Substitutions in an antibody Fv against a Chelativorans DUF982 protein

The antibody covers a patch of helical surface and an adjoining loop on its target, a DUF982 domain-containing protein from Chelativorans. The light chain lies mainly against the helices, and the heavy chain against the loop. All structures and binding outcomes here are predictions from modeled complexes, not measurements.

Target sequence: MKEKRWSEKVSVQGEGDIIFDIVSVRQAAEFLILHWPEAHSGSWKHVHAQTACLDVLEGKRDAEDARRAFLEAAEEAGILSS

Starting Fv: VH: QVQLVQSGAEVKKPGSSVKVSCKASGYSISSLMIHWVRQAPGQGLEWMGWISAGPDSTQYNEKFKGRVTITADKSTSTAYMELSSLRSEDTAVYYCARLRGYNGYWGQGTTVTVSS VL: DIQMTQSPSSLSASVGDRVTITCKASQNIYDLLAWYQQKPGKAPKSLISSASTLQSGVPSRFSGSGSGTDFTLTISSLQPEDFATYFCQQVLTYPYTFGQGTKVEIK

Here is the predicted structure of the unmutated complex.
């Protein structure tokens, strides 16, 4: 379906120190739901980022809002790779 | 090596409550997200909610909201699911599960029977 | 709630058969679908995440495909230990609903 690409990639560290380059809201939603660090799963920022991504995919919100929410959640979880 | 070990079977009367435990072996519960899923006899699986003890947050299936409370005790690495105001249709096997990436694990299940 | 509909509800097959089970979502769930295997009296076992990613220790005869609303679990050559009930689950949004199950029986 729609990717809903955002302006600049966000690089995050997954399991096994694998780096994921997230370039779209769809990719972000997938990472938030399936690959998030378990110790930070369900935090307010994690849930907020998931909600923001879903709102964008439904056409209710700007992709850059979801990117910002994703960055804040990733920073909290300590997985930003930049 | 990671295992989820649940408390034993329970027989309950309508209107009472049940509290099922789920002990995470080899891990602190603070590093896990634990889901609760139930299965009535001869039926499919039904997601009840999750707890993430690290951020101290929960999410519930609205169907059970108001009757279910999911908690965790970090000192014993144990999650709990309490279901109140029990009815006969709550008779089921209750599972806790760690549903993560490539490493999904399920507890052995706890049979709860609600009968007069 | 997102409805998950499996087909068929049950099937009979012989060892060595190729088995295909489908799962349909009531709305787009992208690839946010998991598959589980359950044997009688046992807890479910996770098979596949993200529509197509095999869980650790799952035999390669299991494969998953699909995205959007239509998903398929395939067992390329059925083995005696594969007789079980299979469930799909969407993990896009709460509640994380399951399909009703597909029972695979010996012919």
């Amino acid at each position: 379906m729609k990717e809903k690409r955002w302006s600049e990639k966000v690089s995050v560290q997954g399991e096994g120190d694998i780096i994921f380059d997230i370039v779209s809201v769809r990719q972000a939603a997938e990472f938030l739901i399936l690959h998030w660090p378990e110790a930070h799963s369900g935090s307010w920022k994690h849930v907020h980022a998931q909600t923001a991504c879903l709102d964008v995919l439904e056409g209710k919100r700007d992709a850059e809002d979801a990117r910002r929410a994703f960055l804040e959640a990733a920073e909290e979880a300590g997985i930003l790779s930049s | 090596q990671v295992q989820l070990v649940q408390s034993g079977a329970e027989v309950k009367k309508p209107g009472s409550s049940v509290k099922v435990s789920c002990k995470a072996s080899g891990y602190s519960i603070s590093s896990l997200m634990i889901h609760w899923v139930r299965q009535a006899p001869g039926q499919g699986l039904e997601w009840m909610g999750w707890i993430s003890a690290g951020p101290d947050s929960t999410q519930y299936n609205e169907k059970f909201k108001g009757r279910v409370t999911i908690t965790a005790d970090k000192s014993t690495s144990t999650a709990y699911m309490e279901l109140s105001s029990l009815r006969s249709e709550d008779t089921a096997v209750y599972y806790c599960a760690r549903l993560r990436g490539y490493n999904g694990y399920w507890g052995q299940g706890t049979t709860v029977t609600v009968s007069s | 709630d997102i409805q998950m509909t499996q087909s068929p509800s049950s099937l009979s097959a012989s060892v060595g058969d190729r088995v295909t089970i489908t799962c349909k979502a009531s709305q787009n769930i992208y690839d946010l679908l998991a598959w589980y295997q359950q044997k009688p009296g046992k807890a479910p076992k996770s098979l596949i995440s993200s529509a197509s990613t095999l869980q650790s220790g799952v035999p390669s005869r299991f494969s998953g495909s699909g995205s959007g609303t239509d998903f398929t679990l395939t067992i390329s050559s059925l083995q005696p230990e594969d007789f079980a009930t299979y469930f799909c689950q969407q993990v896009l949004t709460y509640p994380y609903t399951f399909g009703q199950g597909t029972k695979v029986e010996i012919k």

Numbering is sequential along each chain. Each variant is built from and compared with the parent sequence, meaning the best design up to that point.

1. The antibody is changed by heavy M33N, heavy W50Q and light S50L. What follows for predicted binding is severe impairment. In the parent, heavy M33 hydrogen-bonds through its backbone to target E38 and rests on S41, heavy W50 covers target G42, and light S50 grazes target L34. The variant has no reliable docking arrangement. Losing two large nonpolar side chains may be responsible, but the three changes cannot be separated.

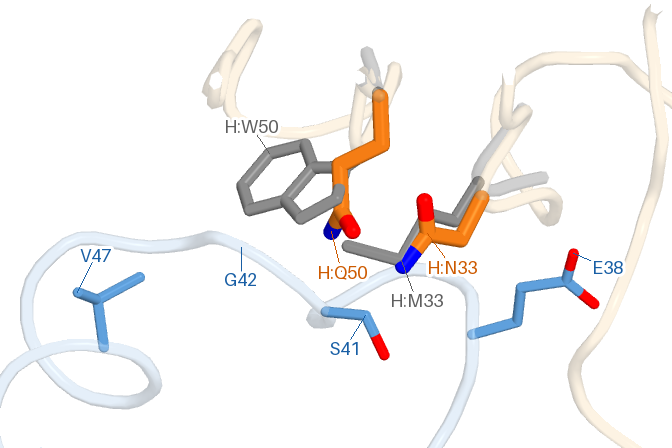
Heavy M33N and W50Q, laid onto the parent's pose near target E38, S41, G42 and V47, with old side chains gray, new ones orange and target residues blue. The close-ups each come from a single predicted structure, whose polar contacts are dashed; the discussion ignores those that don't recur across predictions.

2. The antibody is altered by light V91I. Its modeled grip on the target is thereby tightened. Valine in this CDR-L3 position only brushes target I33, whereas isoleucine packs against it, and heavy W50 also gains contact with target V47. The extra carbon probably fills a small hydrophobic gap. This variant becomes the parent.

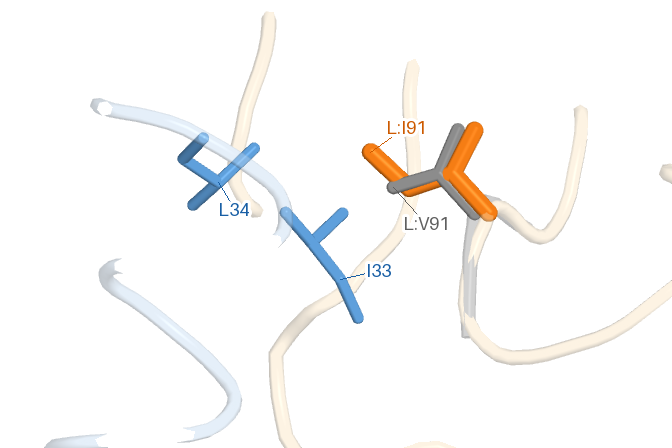
Light V91I beside target I33 and L34.

3. Once heavy P55F, R98K and R100Y are made, the predicted interaction is badly undermined. Heavy P55 had lain against target H40, G42 and S43. Both CDR-H3 arginines had formed salt bridges with target E38, and R100 also reached E15 and the W36 backbone. No dependable pose remains. Disrupting that charged network is a plausible cause, though the bulky phenylalanine could contribute.

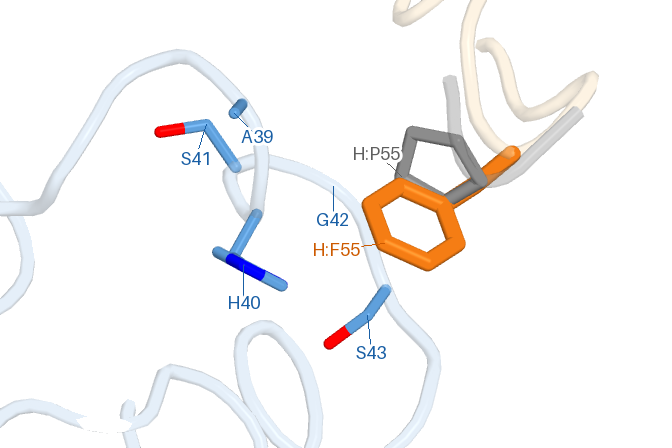
Heavy P55F at the target loop from A39 to S43.

4. The variant with heavy S30T, heavy P55A and light I91V should bind less avidly than the parent. Heavy position 30 skims target A39 either way. Alanine at heavy 55 keeps target S43 but gives up H40 and G42, while light V91 still packs against target I33 in this model. Reduced loop coverage, the smaller light-chain residue or both could account for the decline.

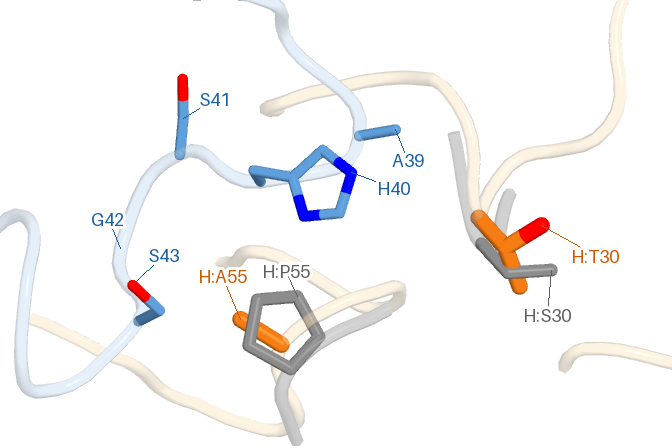
Heavy P55A and S30T with target A39, H40, S41, G42 and S43.

5. In this variant, heavy S57N is predicted to make the antibody stickier toward the target. Asparagine preserves this CDR-H2 position's hydrogen bond to the target G42 backbone and adds packing against W44. The longer polar side chain seems to gain surface without sacrificing the bond. It is carried forward.

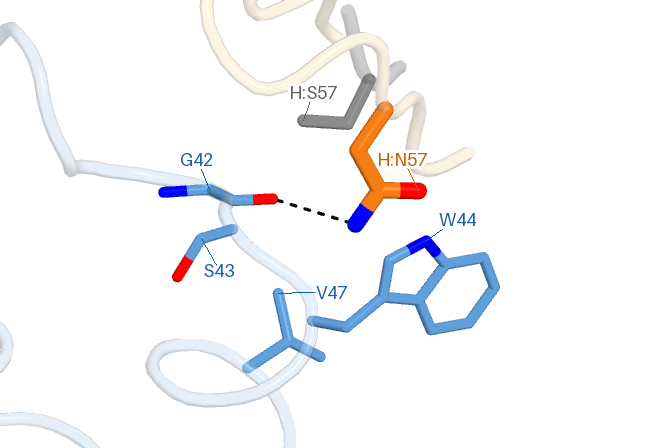
Heavy S57N near target G42, S43, W44 and V47.

6. The changes are heavy S31N and light I91V, and the computed result is impaired binding. Asparagine, like serine, makes only glancing contact with target E38 and A39. Valine draws back from target I33, and heavy R100 loses its salt bridge to target E15. The reversion at light 91 is a likely contributor, although it is not isolated here.

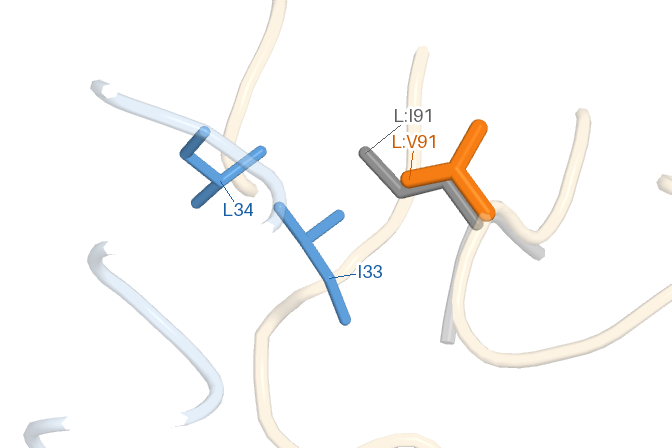
Light I91V next to target I33 and L34.

7. With heavy L99R, the modeled grip stays about as it was. Leucine here in CDR-H3 has no consistent target contact, and arginine just reaches I33, L34 and E38 without forming a salt bridge. Heavy Y102 gains target H35, while heavy R100 loses its bond to the target W36 backbone. Positive charge near a glutamate is apparently not enough, and the parent is kept.

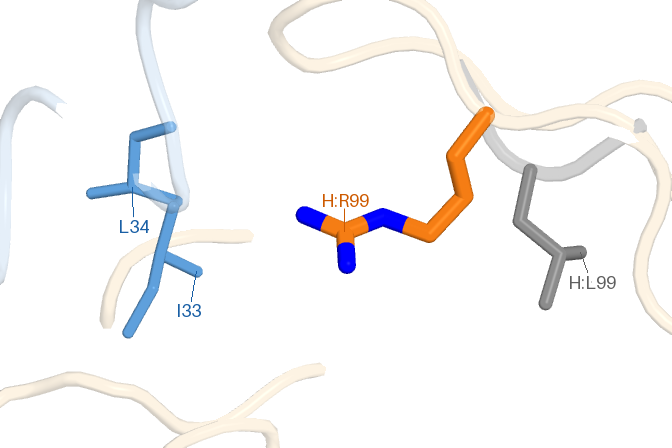
Heavy L99R with target I33 and L34.

8. Once light Y96F is made, the predicted interaction is essentially preserved. Removing the hydroxyl ends a faint contact with target Q50, which presumably contributed little. The parent stays unchanged.

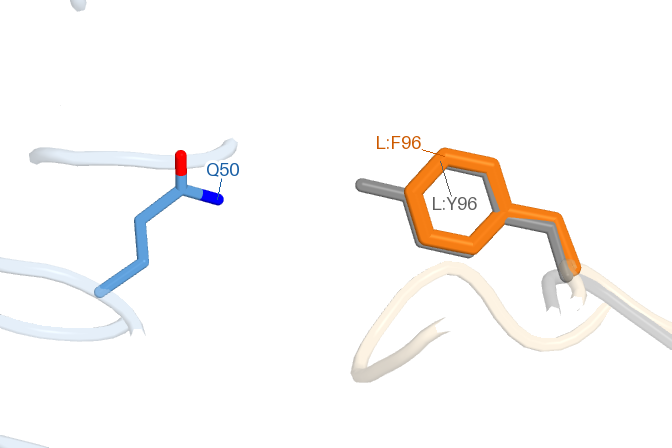
Light Y96F near target Q50.

9. The antibody with heavy S31I and W50N should bind far less avidly than the parent. S31 had been at the fringe of target E38 and A39, while W50 covered G42 and V47. The variant finds no convincing pose. As in variant 1, a small polar residue replaces the tryptophan, which suggests that the broad ring matters, though neither variant tests it alone.

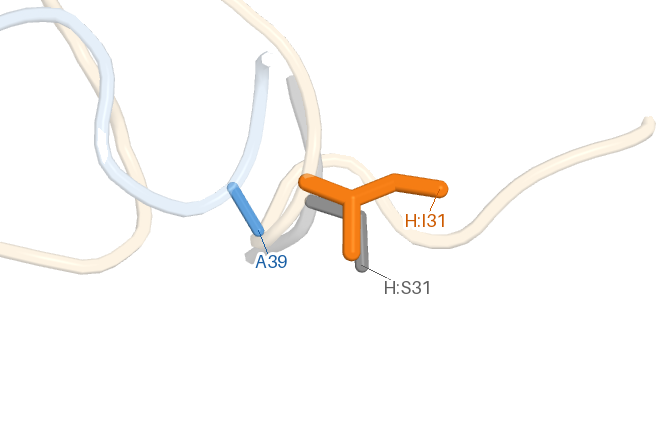
Heavy S31I, laid onto the parent's pose near target A39.

10. Here heavy S30T and light L32F leave the antibody about as sticky as before in the prediction. Threonine picks up a marginal contact with target A39. Phenylalanine in CDR-L1 keeps target I33 and L34 and spreads onto A29 and E30. Light D31 gains a salt bridge with target R26, but heavy R100 loses its bond to the target W36 backbone. Gains and losses may cancel, and neither substitution is retained.

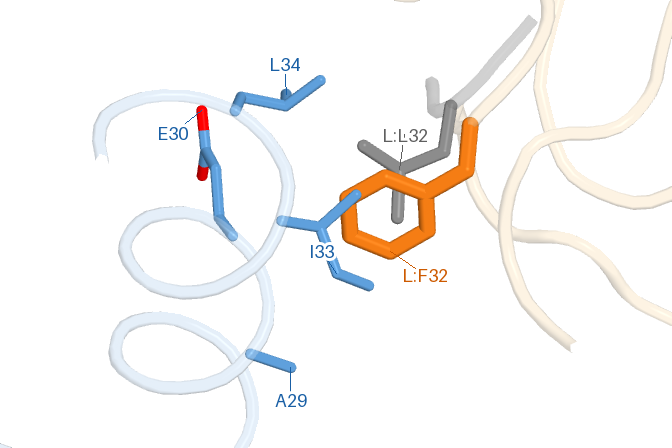
Light L32F against target A29, E30, I33 and L34.

11. The antibody is changed by light I91L, and a large impairment of binding is predicted. Leucine only grazes target I33, and heavy N57 comes away from target W44. Leucine has the same volume as isoleucine but branches one carbon farther out, so shape probably matters here. The contacts alone do not explain so large a drop.

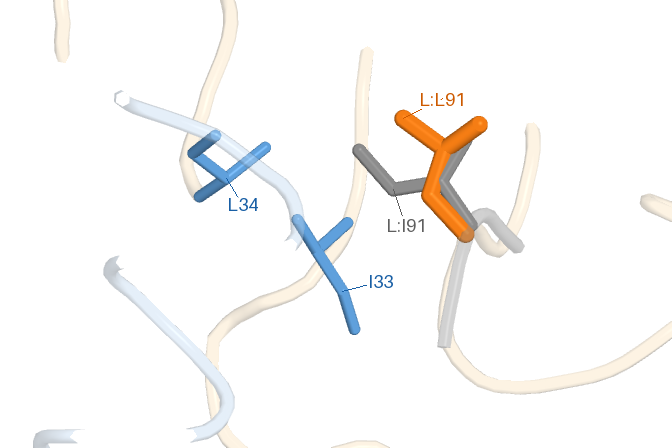
Light I91L with target I33 and L34.

12. The antibody is altered by heavy M33K. Its modeled grip is thereby loosened. Lysine keeps the backbone bond to target E38 and the packing on S41, and even adds a hydrogen bond to S41, but heavy N57 loses target W44. Stripping water from a charged group that finds no salt bridge may cost more than the new bond returns.

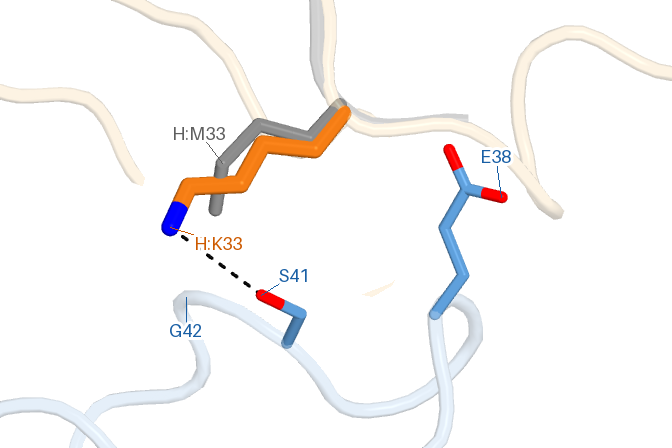
Heavy M33K near target E38, S41 and G42.

13. Once light I91V is made by itself, the predicted interaction is weakened. Packing against target I33 dwindles to a touch, with no other contact changing. This mirrors variant 2 and suggests that the reversion could explain at least part of the losses in variants 4 and 6.

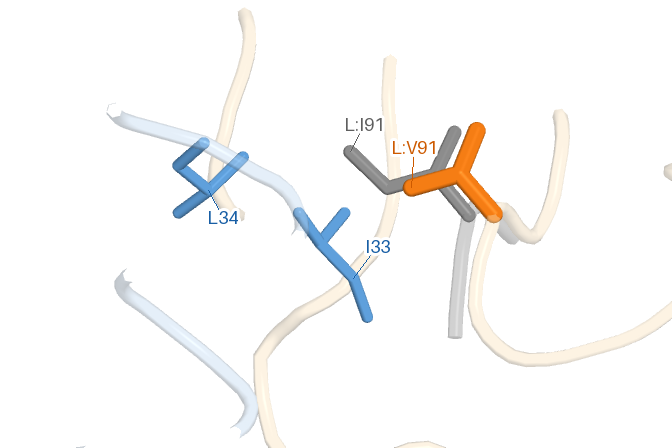
Light I91V alongside target I33 and L34.

14. The variant with heavy P55N and light L92I should bind more avidly than the parent. Asparagine exchanges proline's packing for hydrogen bonds to the backbone of target A39 and S41, while light 92 remains on target L54. The pose shifts: heavy M33 packs on target E38 instead of S41, heavy S52 moves its hydrogen bond from the S41 backbone to that of E38, and heavy W50 leaves V47. An amide suits exposed loop backbone, but either substitution could drive the gain. Both enter the parent.

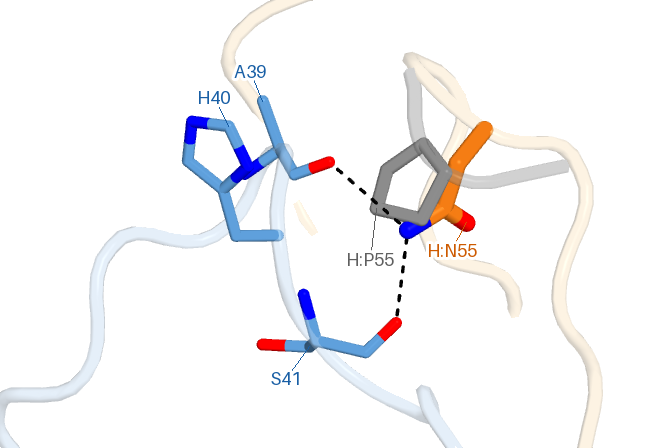
Heavy P55N with target A39, H40 and S41, the previous antibody laid onto the new pose.

15. In this variant, light S49Q is expected to make the antibody less sticky. This framework serine scarcely reaches target L34, whereas glutamine packs against it. Light Q27 and T93 gain target E58 and L54, respectively, while light D31 loses its packing on target R26. The contacts give no clear explanation, although a polar amide may be a poor partner for leucine.

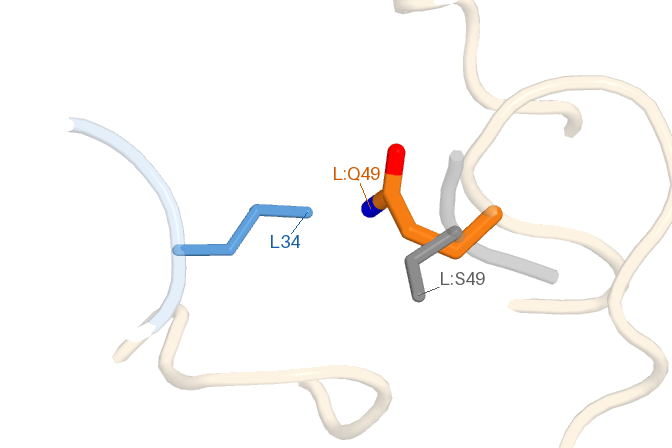
Light S49Q beside target L34.

16. The antibody is changed by heavy S31G, M33L and G101A. What follows for predicted binding is enhancement. Glycine stays peripheral to target E38, and leucine keeps methionine's backbone bond and packing there. Alanine retains a backbone-to-backbone hydrogen bond with target L34 and adds packing on H35. Heavy W50 also gains target S41, and light Y94 bonds to target Q50. The new methyl group may help, but credit belongs to the set, and all three are carried forward.

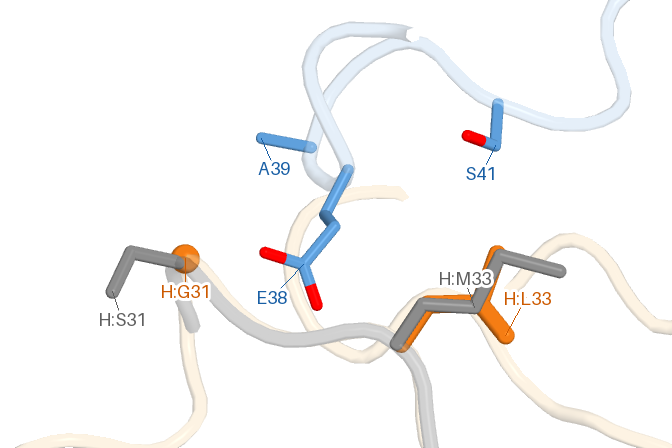
Heavy M33L and S31G near target E38, A39 and S41.

17. With heavy N55I and light Y30F, the modeled grip is greatly loosened. Isoleucine packs against target H40, G42 and S43, much as proline did, but the hydrogen bonds to A39 and S41 are gone, as is the heavy S52 bond to target E38. Phenylalanine keeps target R26 and L57 and trades V25 for M1. The lost loop bonds are a plausible cause, though the missing tyrosine hydroxyl cannot be excluded.

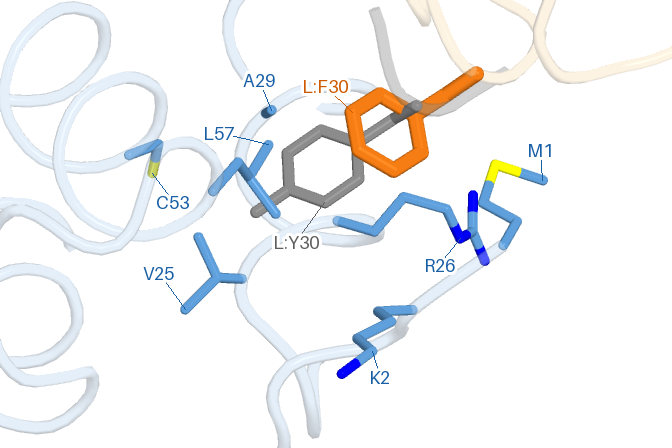
Light Y30F among target M1, V25, R26, A29, C53 and L57.

18. Once light N28I is made, the predicted interaction remains much as in the parent. Isoleucine keeps this CDR-L1 position's contact with target L57 and adds M1. That terminal residue may be too mobile to offer much, and the substitution is not kept.

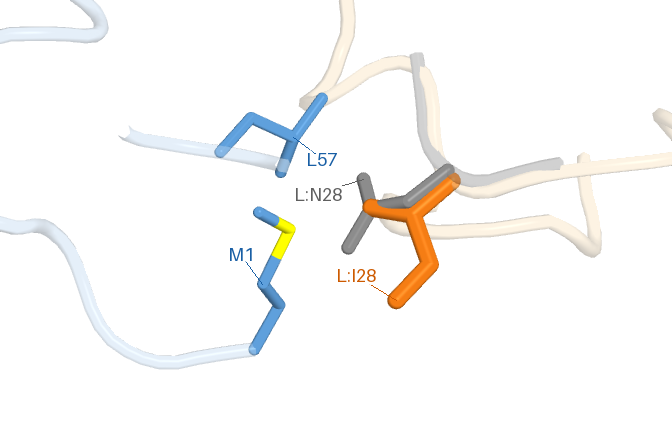
Light N28I with target M1 and L57.

The best design overall is variant 16, which has a confidently modeled interface and is predicted to bind far better than the starting Fv. It carries heavy S31G, M33L, P55N, S57N and G101A, and light V91I and L92I.

Final Fv: VH: QVQLVQSGAEVKKPGSSVKVSCKASGYSISGLLIHWVRQAPGQGLEWMGWISAGNDNTQYNEKFKGRVTITADKSTSTAYMELSSLRSEDTAVYYCARLRAYNGYWGQGTTVTVSS VL: DIQMTQSPSSLSASVGDRVTITCKASQNIYDLLAWYQQKPGKAPKSLISSASTLQSGVPSRFSGSGSGTDFTLTISSLQPEDFATYFCQQIITYPYTFGQGTKVEIK

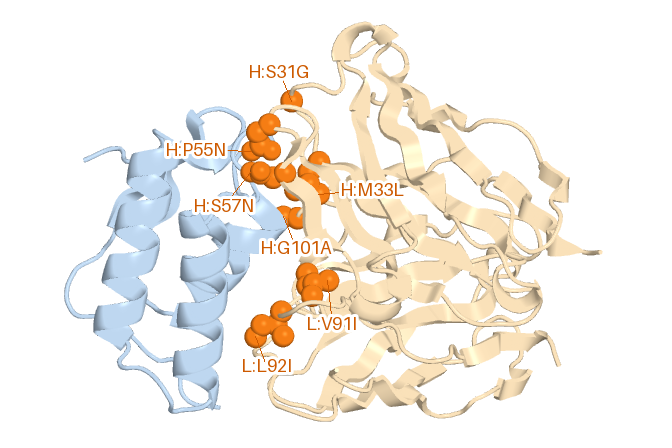
The final complex, with the target pale blue, the antibody pale orange and side chains that differ from the start as orange spheres.

On the target's loop side, the predictions favor charge pairing and hydrogen bonds to exposed backbone. Heavy R98 and R100 pair with target E15 and E38, while heavy S52, N55 and N57 bond along the backbone between target E38 and G42. Nonpolar residues surround these bonds: heavy L33 on target E38, the W50 ring over S41 and G42, and A101 against H35.

On the helices, the predictions favor closely fitted hydrophobic side chains. The clearest case is isoleucine at light 91, against target I33 and L34. Light I92 covers target L54, and light Y30 covers target V25, R26 and L57, with a salt bridge from light D31 to target R26 alongside.

The models argue against valine or leucine at light 91, lysine at heavy 33 and glutamine at light 49. Replacing heavy W50, the CDR-H3 arginines or heavy N55 also looks risky, although those substitutions come only in combinations. Extra contact at heavy 99 or light 28 brings no predicted benefit, so side-chain shape and suitable polar partners appear to matter more than added surface.